# Fitting an antibody to a bacterial nucleotidyltransferase

A proline, the first of two flanking a valine in a loop, is the landmark of this site on a bacterial nucleotidyltransferase. The binder is an antibody Fv. Every structure here is modelled, and every binding outcome is a prediction drawn from those models.

Target: MATSLDRDKEAVLRALRPYLEGTGTRLFLFGSFARGEGRQASDLDLALLSPVPLKDLMPLLREALEEAPVVRRVDLVDLAEAEPAFRERVLREGVLWAEF

Starting design: VH: EVQLVESGPALVKPTQTLTLTCSFSGFSLSTTPVGVSWIRQPPGKALEWLALIRILPIIDYITYSSSLKTRLTISKDTSKSQVVLTMTNMDPVDTATYYCARRVYYGSSGGVALDLWGRGTLVTVSS VL: QPVLTQPPSASGTPGQRVTISCSGSSSNIALYYVSWYQQVPGTAPKLLIYGNSNRPSGVPDRFSGSKSATSASLAISGLQSEDEADYYCAAVDISSGYGRVFGGGTKLTVL

Predicted structure:
């Protein structure tokens, strides 16, 4: 049976795919849900690691997620532009949701 | 059959602008999730990546080598199945074989790679 | 001063196993998949390995790739005379404008 997190995952993937398909970008879940500590009120912490710069796309991706049928508030991070220590932690502890 | 072919001048004088064309067949930049990169190789030396163009649904995606970006422009003509590279202010150190190559995405756990290369075109920069 | 560092040369005799290293960093190999290219002198490069360890169709299974942390390795088992070529690793590098950077290349000689 699908959980509300599983439904949110499906909605996220559907919203991002038109922009990211074929780029080689990976999407990770991190934060409380990745640690098994998520609550119904927890934000959905998502990170992208892309082999192409996302700077011009990030505003469009955030807008697409805000319009998507995702129950939770979504935070989206560009890992390639994040602090190295944070990036390493997400890659170690995060859950891979998709490769585009 | 899928192939790429480079064309352009064999000889360029210092300070001139180089224009190279990559003509490809058997795939389309607009209907296939692939891109085109330019790479050069000075005689007896290592490969050096120059530029990438990739068409995304919303915008074309273009990246350049950070050390050469002020001298490079890459563009496409999808109706002719061509990608064009220009490189300004040529110098004898730019003498190299220039390749175009197809950049493909292999899906889950495969990443991206240059799966098909043209045969290359030698450009000599000489006074 | 290539971003990815390879030994400039390697050698082996027919039937031996040879490895070629590729040293990168947290801005490239640690983040992105590694690919390997073979270049026979006078010819264009050919894709040999993608996704760290996958072989495209037509590449013999005696070629294998691996990656650990910031380094990658290409192994050639059962070395043959036609394996004499230059070998290049490649990965995307954030600090190079998200370009695909190549290693300096390794010239493999089959003795």
């Amino acid at each position: 049976m699908a959980t509300s997190l599983d439904r949110d995952k499906e909605a996220v993937l559907r919203a991002l795919r038109p922009y990211l398909e074929g780029t080689g970008t990976r999407l990770f879940l991190f934060g409380s849900f990745a640690r098994g500590e998520g609550r119904q009120a927890s934000d959905l912490d998502l990170a992208l690691l892309s082999p192409v710069p996302l700077k011009d796309l990030m505003p469009l991706l955030r807008e697409a997620l805000e319009e998507a049928p995702v129950v939770r508030r979504v935070d989206l991070v560009d890992l390639a532009e994040a602090e190295p220590a944070f990036r390493e932690r997400v890659l170690r502890e995060g859950v891979l949701w998709a490769e585009f | 059959e899928v192939q790429l072919v480079e064309s352009g001048p064999a000889l360029v004088k210092p300070t001139q602008t180089l224009t190279l064309t990559c003509s490809f067949s058997g795939f389309s930049l607009s209907t296939t999730p692939v891109g085109v990169s330019w790479i050069r190789q000075p005689p007896g030396k290592a490969l050096e990546w120059l530029a990438l163009i990739r068409i995304l649904p919303i915008i074309d995606y273009i990246t350049y080598s950070s050390s050469l970006k002020t001298r490079l422009t890459i563009s496409k003509d999808t109706s002719k199945s061509q990608v064009v590279l220009t490189m300004t202010n040529m110098d004898p150190v730019d003498t190299a074989t220039y390749y175009c190559a197809r950049r493909v995405y292999y899906g889950s756990s495969g990443g991206v790679a240059l799966d098909l290369w043209g045969r290359g075109t030698l450009v000599t920069v000489s006074s | 001063q290539p971003v990815l560092t390879q030994p400039p040369s390697a050698s082996g005799t027919p039937g031996q196993r040879v490895t070629i290293s590729c040293s990168g960093s947290s801005s490239n190999i640690a983040l992105y998949y590694v690919s390997w290219y073979q270049q026979v002198p006078g010819t264009a490069p050919k894709l040999l390995i993608y996704g760290n360890s996958n072989r495209p169709s037509g590449v013999p299974d005696r070629f294998s790739g691996s990656k650990s942390a910031t380094s990658a390795s290409l192994a050639i088992s059962g070395l043959q005379s036609e394996d004499e070529a230059d070998y290049y690793c490649a990965a995307v590098d954030i600090s190079s404008g998200y370009g695909r950077v190549f290693g300096g290349g390794t010239k493999l000689t089959v003795l």

Binder residues are marked VH or VL and numbered sequentially along each chain; unmarked residues are the target's. Each variant is compared with the baseline, the best design so far.

## 1. VH 58 and VL 26

Problem: Are VH isoleucine 58 to methionine and VL serine 26 to aspartate together predicted to mature affinity?

Solution: No, predicted affinity stays about flat. In CDR-H2, methionine rests against Tyr19 as isoleucine does, while either CDR-L1 residue only grazes Arg87.

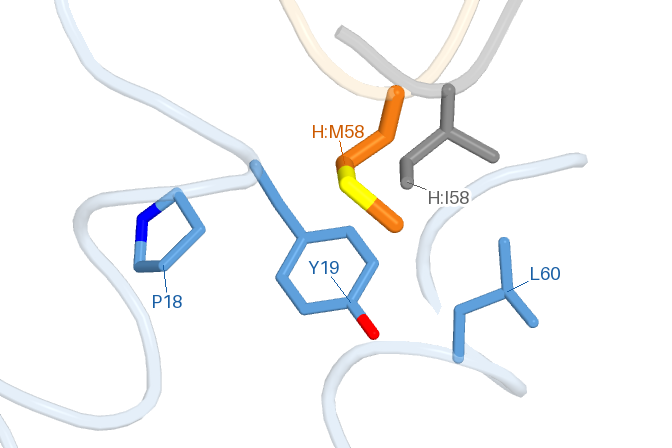
VH isoleucine 58 to methionine near Pro18 and Tyr19, with the old side chain gray, the new orange and the target blue. These views use one predicted model apiece and draw its polar contacts as dashes; a bond that most other predictions lack is treated as absent in the text.

## 2. VH 105 and VL 94

Problem: Is VH tyrosine 105 to arginine with VL isoleucine 94 to phenylalanine worth synthesizing for tighter binding?

Solution: No, it is predicted to bind far worse. In the baseline, the CDR-H3 tyrosine covers Gly22, Gly24 and Phe100 and hydrogen-bonds to the Phe100 backbone; the CDR-L3 isoleucine touches Ala80. The variant cannot be placed reliably, and either edit could be responsible.

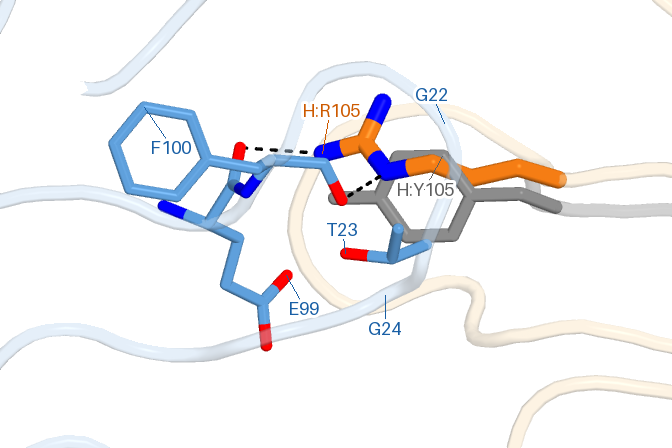
VH tyrosine 105 to arginine near Gly22, Gly24 and Phe100.

## 3. VL 98

Problem: Is predicted binding worse or better with VL tyrosine 98 to arginine?

Solution: Much worse. This CDR-L3 tyrosine lies against Pro51, Val52, Pro53 and Ala80 and hydrogen-bonds to Glu81. Arginine yields no dependable complex, perhaps because a charge suits this largely nonpolar patch poorly.

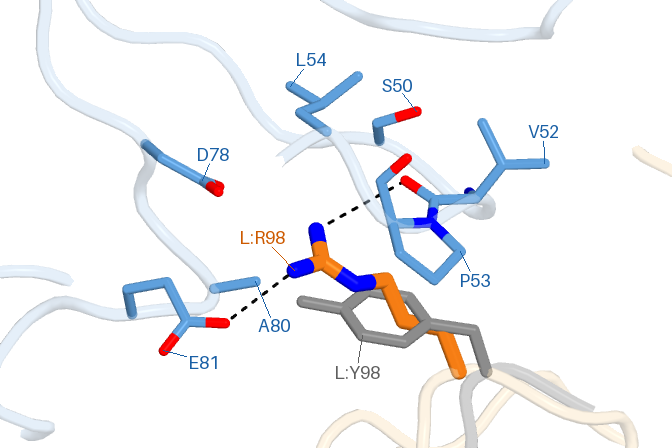
VL tyrosine 98 to arginine near Val52, Pro53 and Glu81.

## 4. VH 58 and VL 32

Problem: Assess whether VH isoleucine 58 to leucine with VL tyrosine 32 to serine damages binding.

Solution: It does; predicted binding suffers badly. The CDR-L1 tyrosine spans Leu49, Ser50 and Pro51, hydrogen-bonding to the Ser50 backbone. The variant's placement is uncertain. Losing that ring seems costlier than a conservative swap beside Tyr19, but neither edit is isolated.

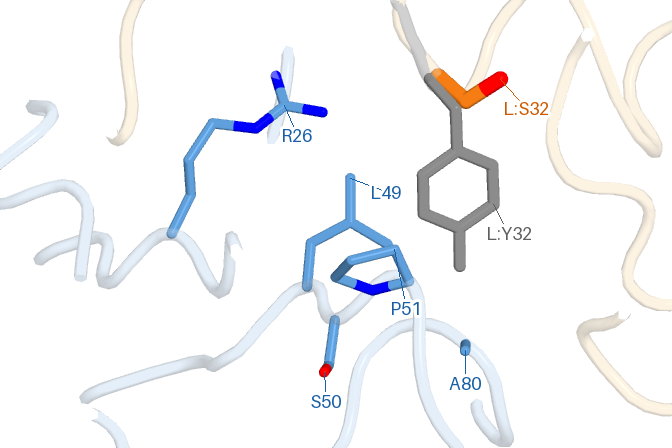
VL tyrosine 32 to serine near Leu49, Ser50 and Pro51, overlaid on the baseline pose.

## 5. VH 56 and VL 98

Problem: Does VH leucine 56 to tyrosine with VL tyrosine 98 to methionine bind less or more avidly than the baseline?

Solution: Far less avidly, the model predicts. The edits disturb both a CDR-H2 contact with Thr23 and the ring beside the proline loop. No trustworthy arrangement emerges to separate their effects.

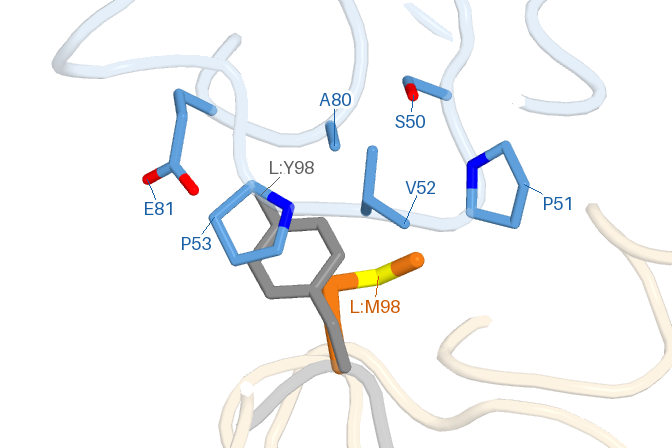
VL tyrosine 98 to methionine near Pro51, Val52 and Pro53, overlaid on the baseline pose.

## 6. VL 94

Problem: Would VL isoleucine 94 to aspartate count as affinity-maturing?

Solution: No, it sharply erodes predicted affinity. Isoleucine's contact with Ala80 is hydrophobic, and aspartate gives no settled complex. Shielding a carboxylate from water beside a methyl group is probably costly.

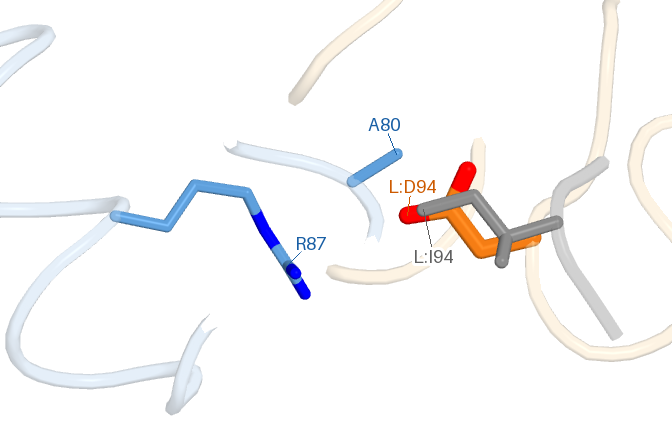
VL isoleucine 94 to aspartate near Ala80 and Arg87, overlaid on the baseline pose.

## 7. VL 94

Problem: Is VL isoleucine 94 to phenylalanine worth making for tighter binding?

Solution: Probably not; predicted binding looks unchanged. The ring keeps Ala80 and reaches Arg87, while VL Tyr98 loses its bond to Glu81. This tolerance suggests that VH Arg105 is the main problem in variant 2.

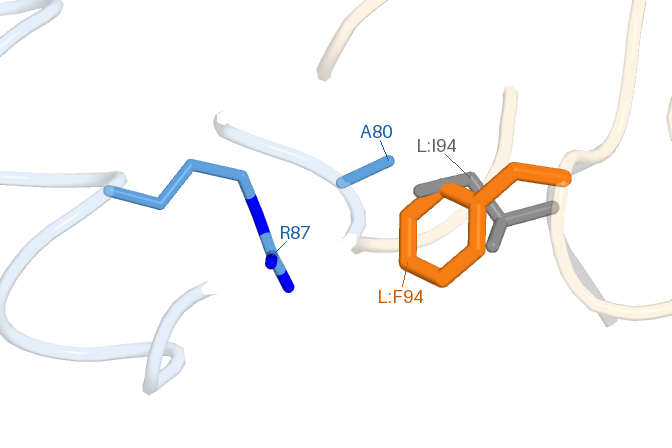
VL isoleucine 94 to phenylalanine near Ala80 and Arg87.

## 8. VL 32

Problem: Is modelled binding worse or better with VL tyrosine 32 to tryptophan?

Solution: Far worse, with no reliable docking. Tryptophan is bulkier and lacks tyrosine's hydroxyl, so the fit along Leu49 to Pro51 apparently needs more than an aromatic ring.

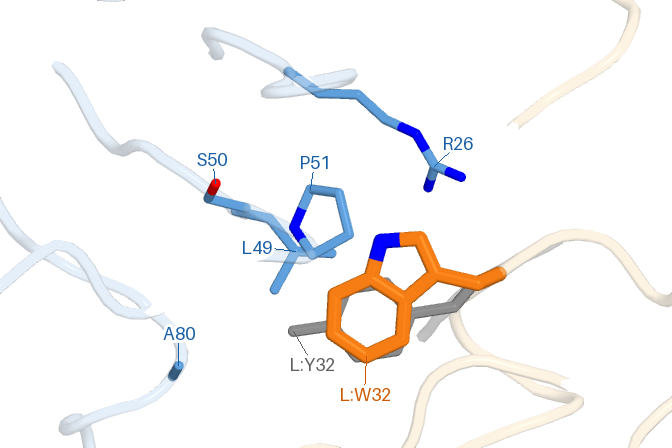
VL tyrosine 32 to tryptophan near Leu49, Ser50 and Pro51.

## 9. VH 56 and VH 61

Problem: Assess whether VH leucine 56 to lysine with VH tyrosine 61 to serine harms binding.

Solution: It does; predicted binding falls steeply. This CDR-H2 tyrosine touches Val52 and Pro53 and bonds to the Pro53 backbone. Removing its ring or putting a charge beside Thr23 could each explain why the model finds no convincing fit.

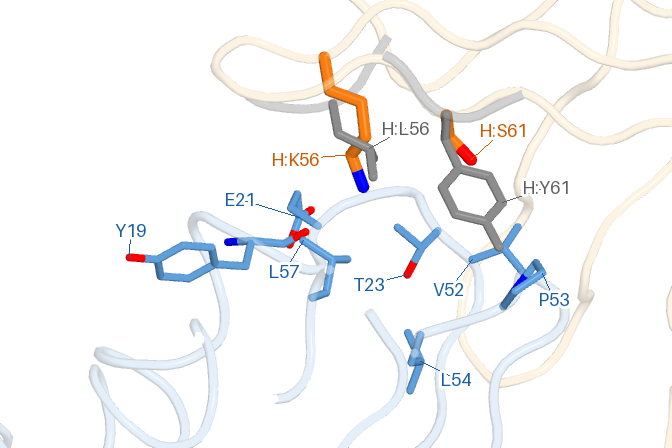
VH tyrosine 61 to serine and leucine 56 to lysine near Thr23, Val52 and Pro53, overlaid on the baseline pose.

## 10. VH 54

Problem: Does VH arginine 54 to tyrosine bind less or more avidly?

Solution: More avidly, by prediction, and it becomes the baseline. This CDR-H2 position keeps its hydrogen bond to the Gly22 backbone but loses its packing there. VH Tyr61 loses its Pro53 bond, and VL Tyr98 leaves Pro51. The contacts do not explain the gain; a neutral side chain may simply be easier to bury.

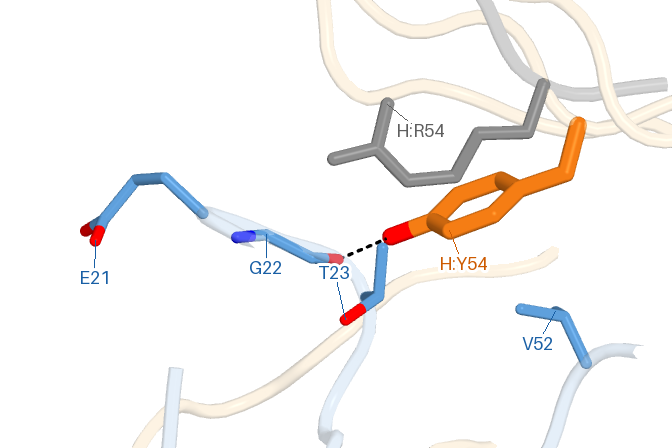
VH arginine 54 to tyrosine near Gly22 and Thr23.

## 11. VH 56

Problem: Is VH leucine 56 to isoleucine expected to mature affinity?

Solution: Yes, predicted affinity rises, and the edit carries forward. The side chain moves from Thr23 to Tyr19. VH Tyr54, VH Tyr61 and VH Arg103 gain bonds to the backbones of Glu21, Tyr19 and Gly22 respectively, though VL Leu31 leaves Leu49. The altered branching may seat CDR-H2 more snugly.

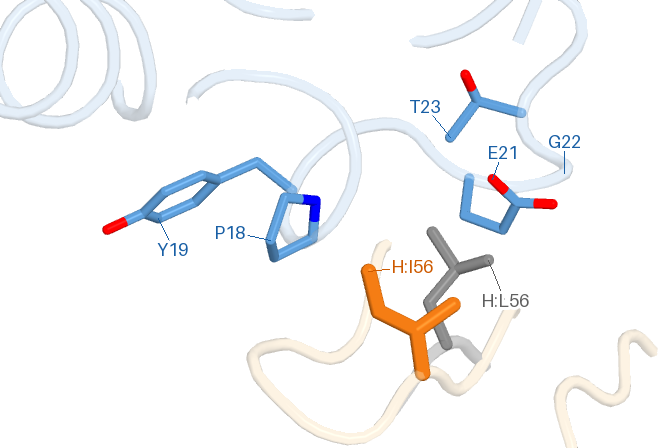
VH leucine 56 to isoleucine near Tyr19 and Thr23.

## 12. VL 98

Problem: Is VL tyrosine 98 to valine worth synthesizing for tighter binding?

Solution: Probably not; computed binding is about the same. Valine gives up Ala80 and Glu81 but covers Pro51, Val52 and Pro53, so compact nonpolar packing seems sufficient. Meanwhile VH Tyr105 replaces VH Ser109 in bonding to Glu99.

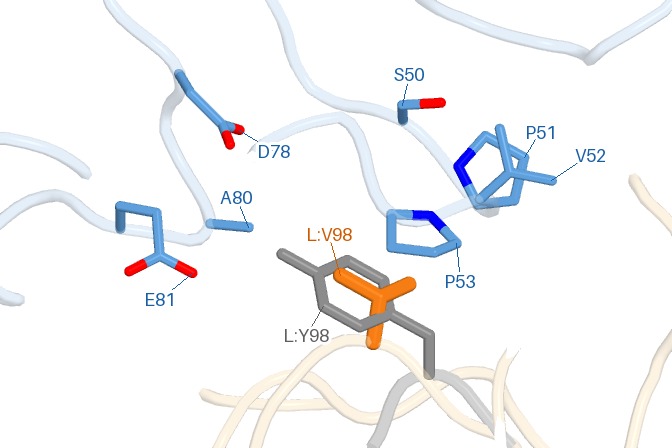
VL tyrosine 98 to valine near Pro51, Val52 and Pro53.

## 13. VH 109

Problem: Is predicted binding worse or better with VH serine 109 to proline?

Solution: Much worse. Serine's backbone bonds to Glu99, whereas proline lacks an amide hydrogen and makes no lasting contact. VH Tyr105 and VH Ser108 engage Glu99 instead. Variant 12 loses the same bond harmlessly, so proline may also distort CDR-H3.

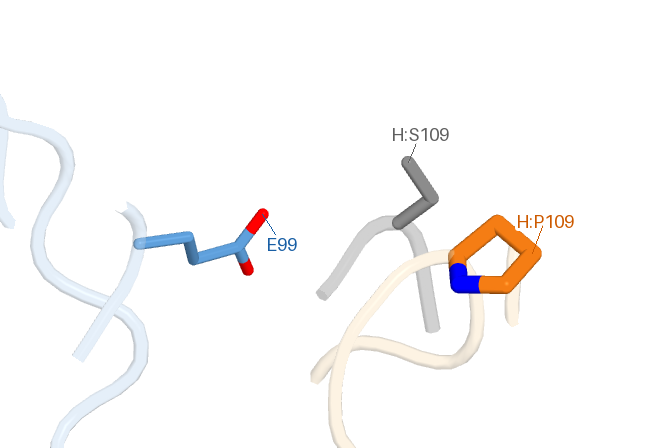
VH serine 109 to proline near Glu99.

## 14. VL 31 and VL 32

Problem: Assess whether VL leucine 31 to aspartate with VL tyrosine 32 to aspartate damages binding.

Solution: It does, severely, in the prediction. The leucine touches Arg87 and bonds to Arg26 through its backbone; the tyrosine covers Leu49 to Pro51. Two carboxylates leave the complex ill-defined, probably because nearby arginines cannot compensate for lost packing.

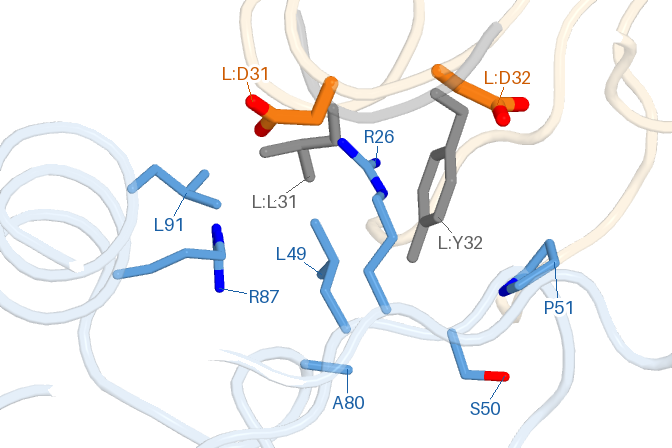
VL leucine 31 and tyrosine 32, each to aspartate, near Arg26, Leu49 and Arg87.

## 15. VH 103 and VL 98

Problem: Does VH arginine 103 to aspartate with VL tyrosine 98 to valine bind less or more avidly?

Solution: More avidly, the model predicts, and both edits join the baseline. The CDR-H3 arginine bonds to the Gly22 and Thr23 backbones; aspartate makes no stable target contact. Valine again covers the proline loop, and VH Pro33, VH Tyr54 and VH Tyr61 gain packing on Gly22, Val52 and Leu54 respectively, while bonds to Glu21, Glu99 and Phe100 disappear. Since valine alone is neutral, aspartate probably helps indirectly, though it may need valine alongside.

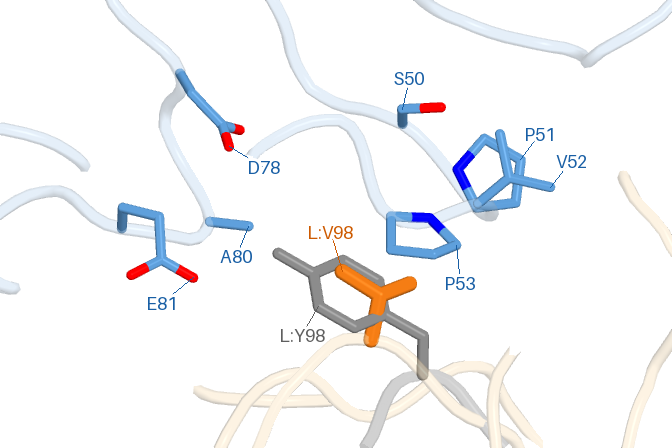
VL tyrosine 98 to valine near Pro51, Val52 and Pro53.

## 16. VL 31

Problem: Would VL leucine 31 to histidine be considered affinity-maturing?

Solution: No, predicted affinity stays flat. Histidine trades Leu49 and Arg87 for Leu91 and a hydrogen-bonded contact with Glu88, apparently an even exchange. The backbone bond to Arg26 persists.

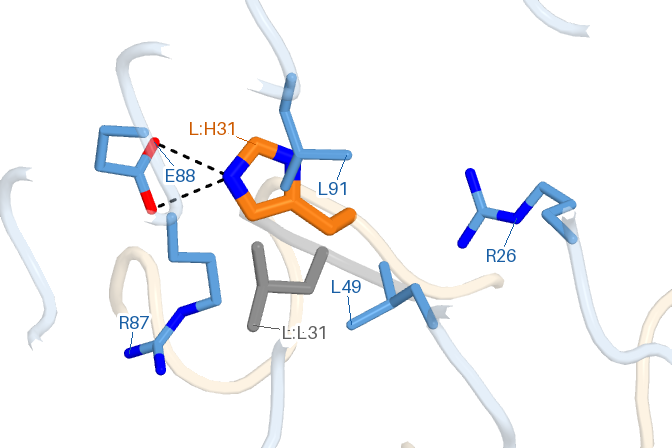
VL leucine 31 to histidine near Arg26, Glu88 and Leu91.

## 17. VH 54 and VL 26

Problem: Is VH tyrosine 54 to tryptophan with VL serine 26 to arginine worth making for tighter binding?

Solution: Probably not; predicted binding barely moves. Tryptophan repeats tyrosine's contacts with Gly22, Thr23 and Val52. Arginine reaches Pro84 and forms a salt bridge with Glu88, which may be too exposed to add much, and VL Leu31 loses Leu49.

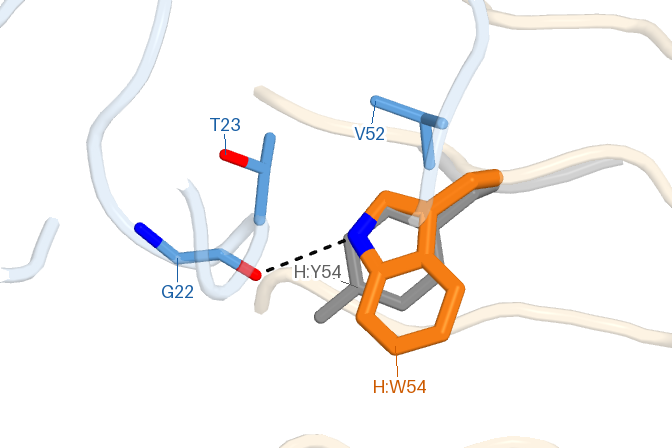
VH tyrosine 54 to tryptophan near Gly22, Thr23 and Val52.

## What does this target want?

The best design is variant 15, predicted to bind far better than the start, with a confidently modelled interface. It carries VH arginine 54 to tyrosine, VH leucine 56 to isoleucine, VH arginine 103 to aspartate and VL tyrosine 98 to valine.

Final design: VH: EVQLVESGPALVKPTQTLTLTCSFSGFSLSTTPVGVSWIRQPPGKALEWLALIYIIPIIDYITYSSSLKTRLTISKDTSKSQVVLTMTNMDPVDTATYYCARDVYYGSSGGVALDLWGRGTLVTVSS VL: QPVLTQPPSASGTPGQRVTISCSGSSSNIALYYVSWYQQVPGTAPKLLIYGNSNRPSGVPDRFSGSKSATSASLAISGLQSEDEADYYCAAVDISSGVGRVFGGGTKLTVL

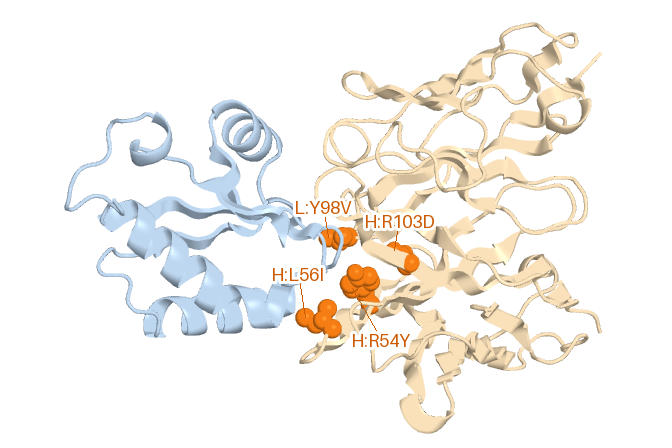
The whole final complex, target pale blue and binder pale orange, with changed side chains as orange spheres.

The predictions favor uncharged packing around Pro51, Val52 and Pro53, from tyrosine at VL 32 and VH 61 and valine or tyrosine at VL 98. From Tyr19 to Gly24, they favor an aromatic at VH 54, isoleucine at VH 56, a nonpolar side chain at VH 58 and tyrosine at VH 105, with backbone hydrogen bonds anchoring the fit. Ala80 suits a hydrophobic VL 94, and aspartate at VH 103 is favored alongside VL Val98.

New polar contacts at the Glu88 edge bring no predicted gain. The models argue against charges at VL 94 or VL 98, proline at VH 109, and replacing VL Tyr32, even with another aromatic.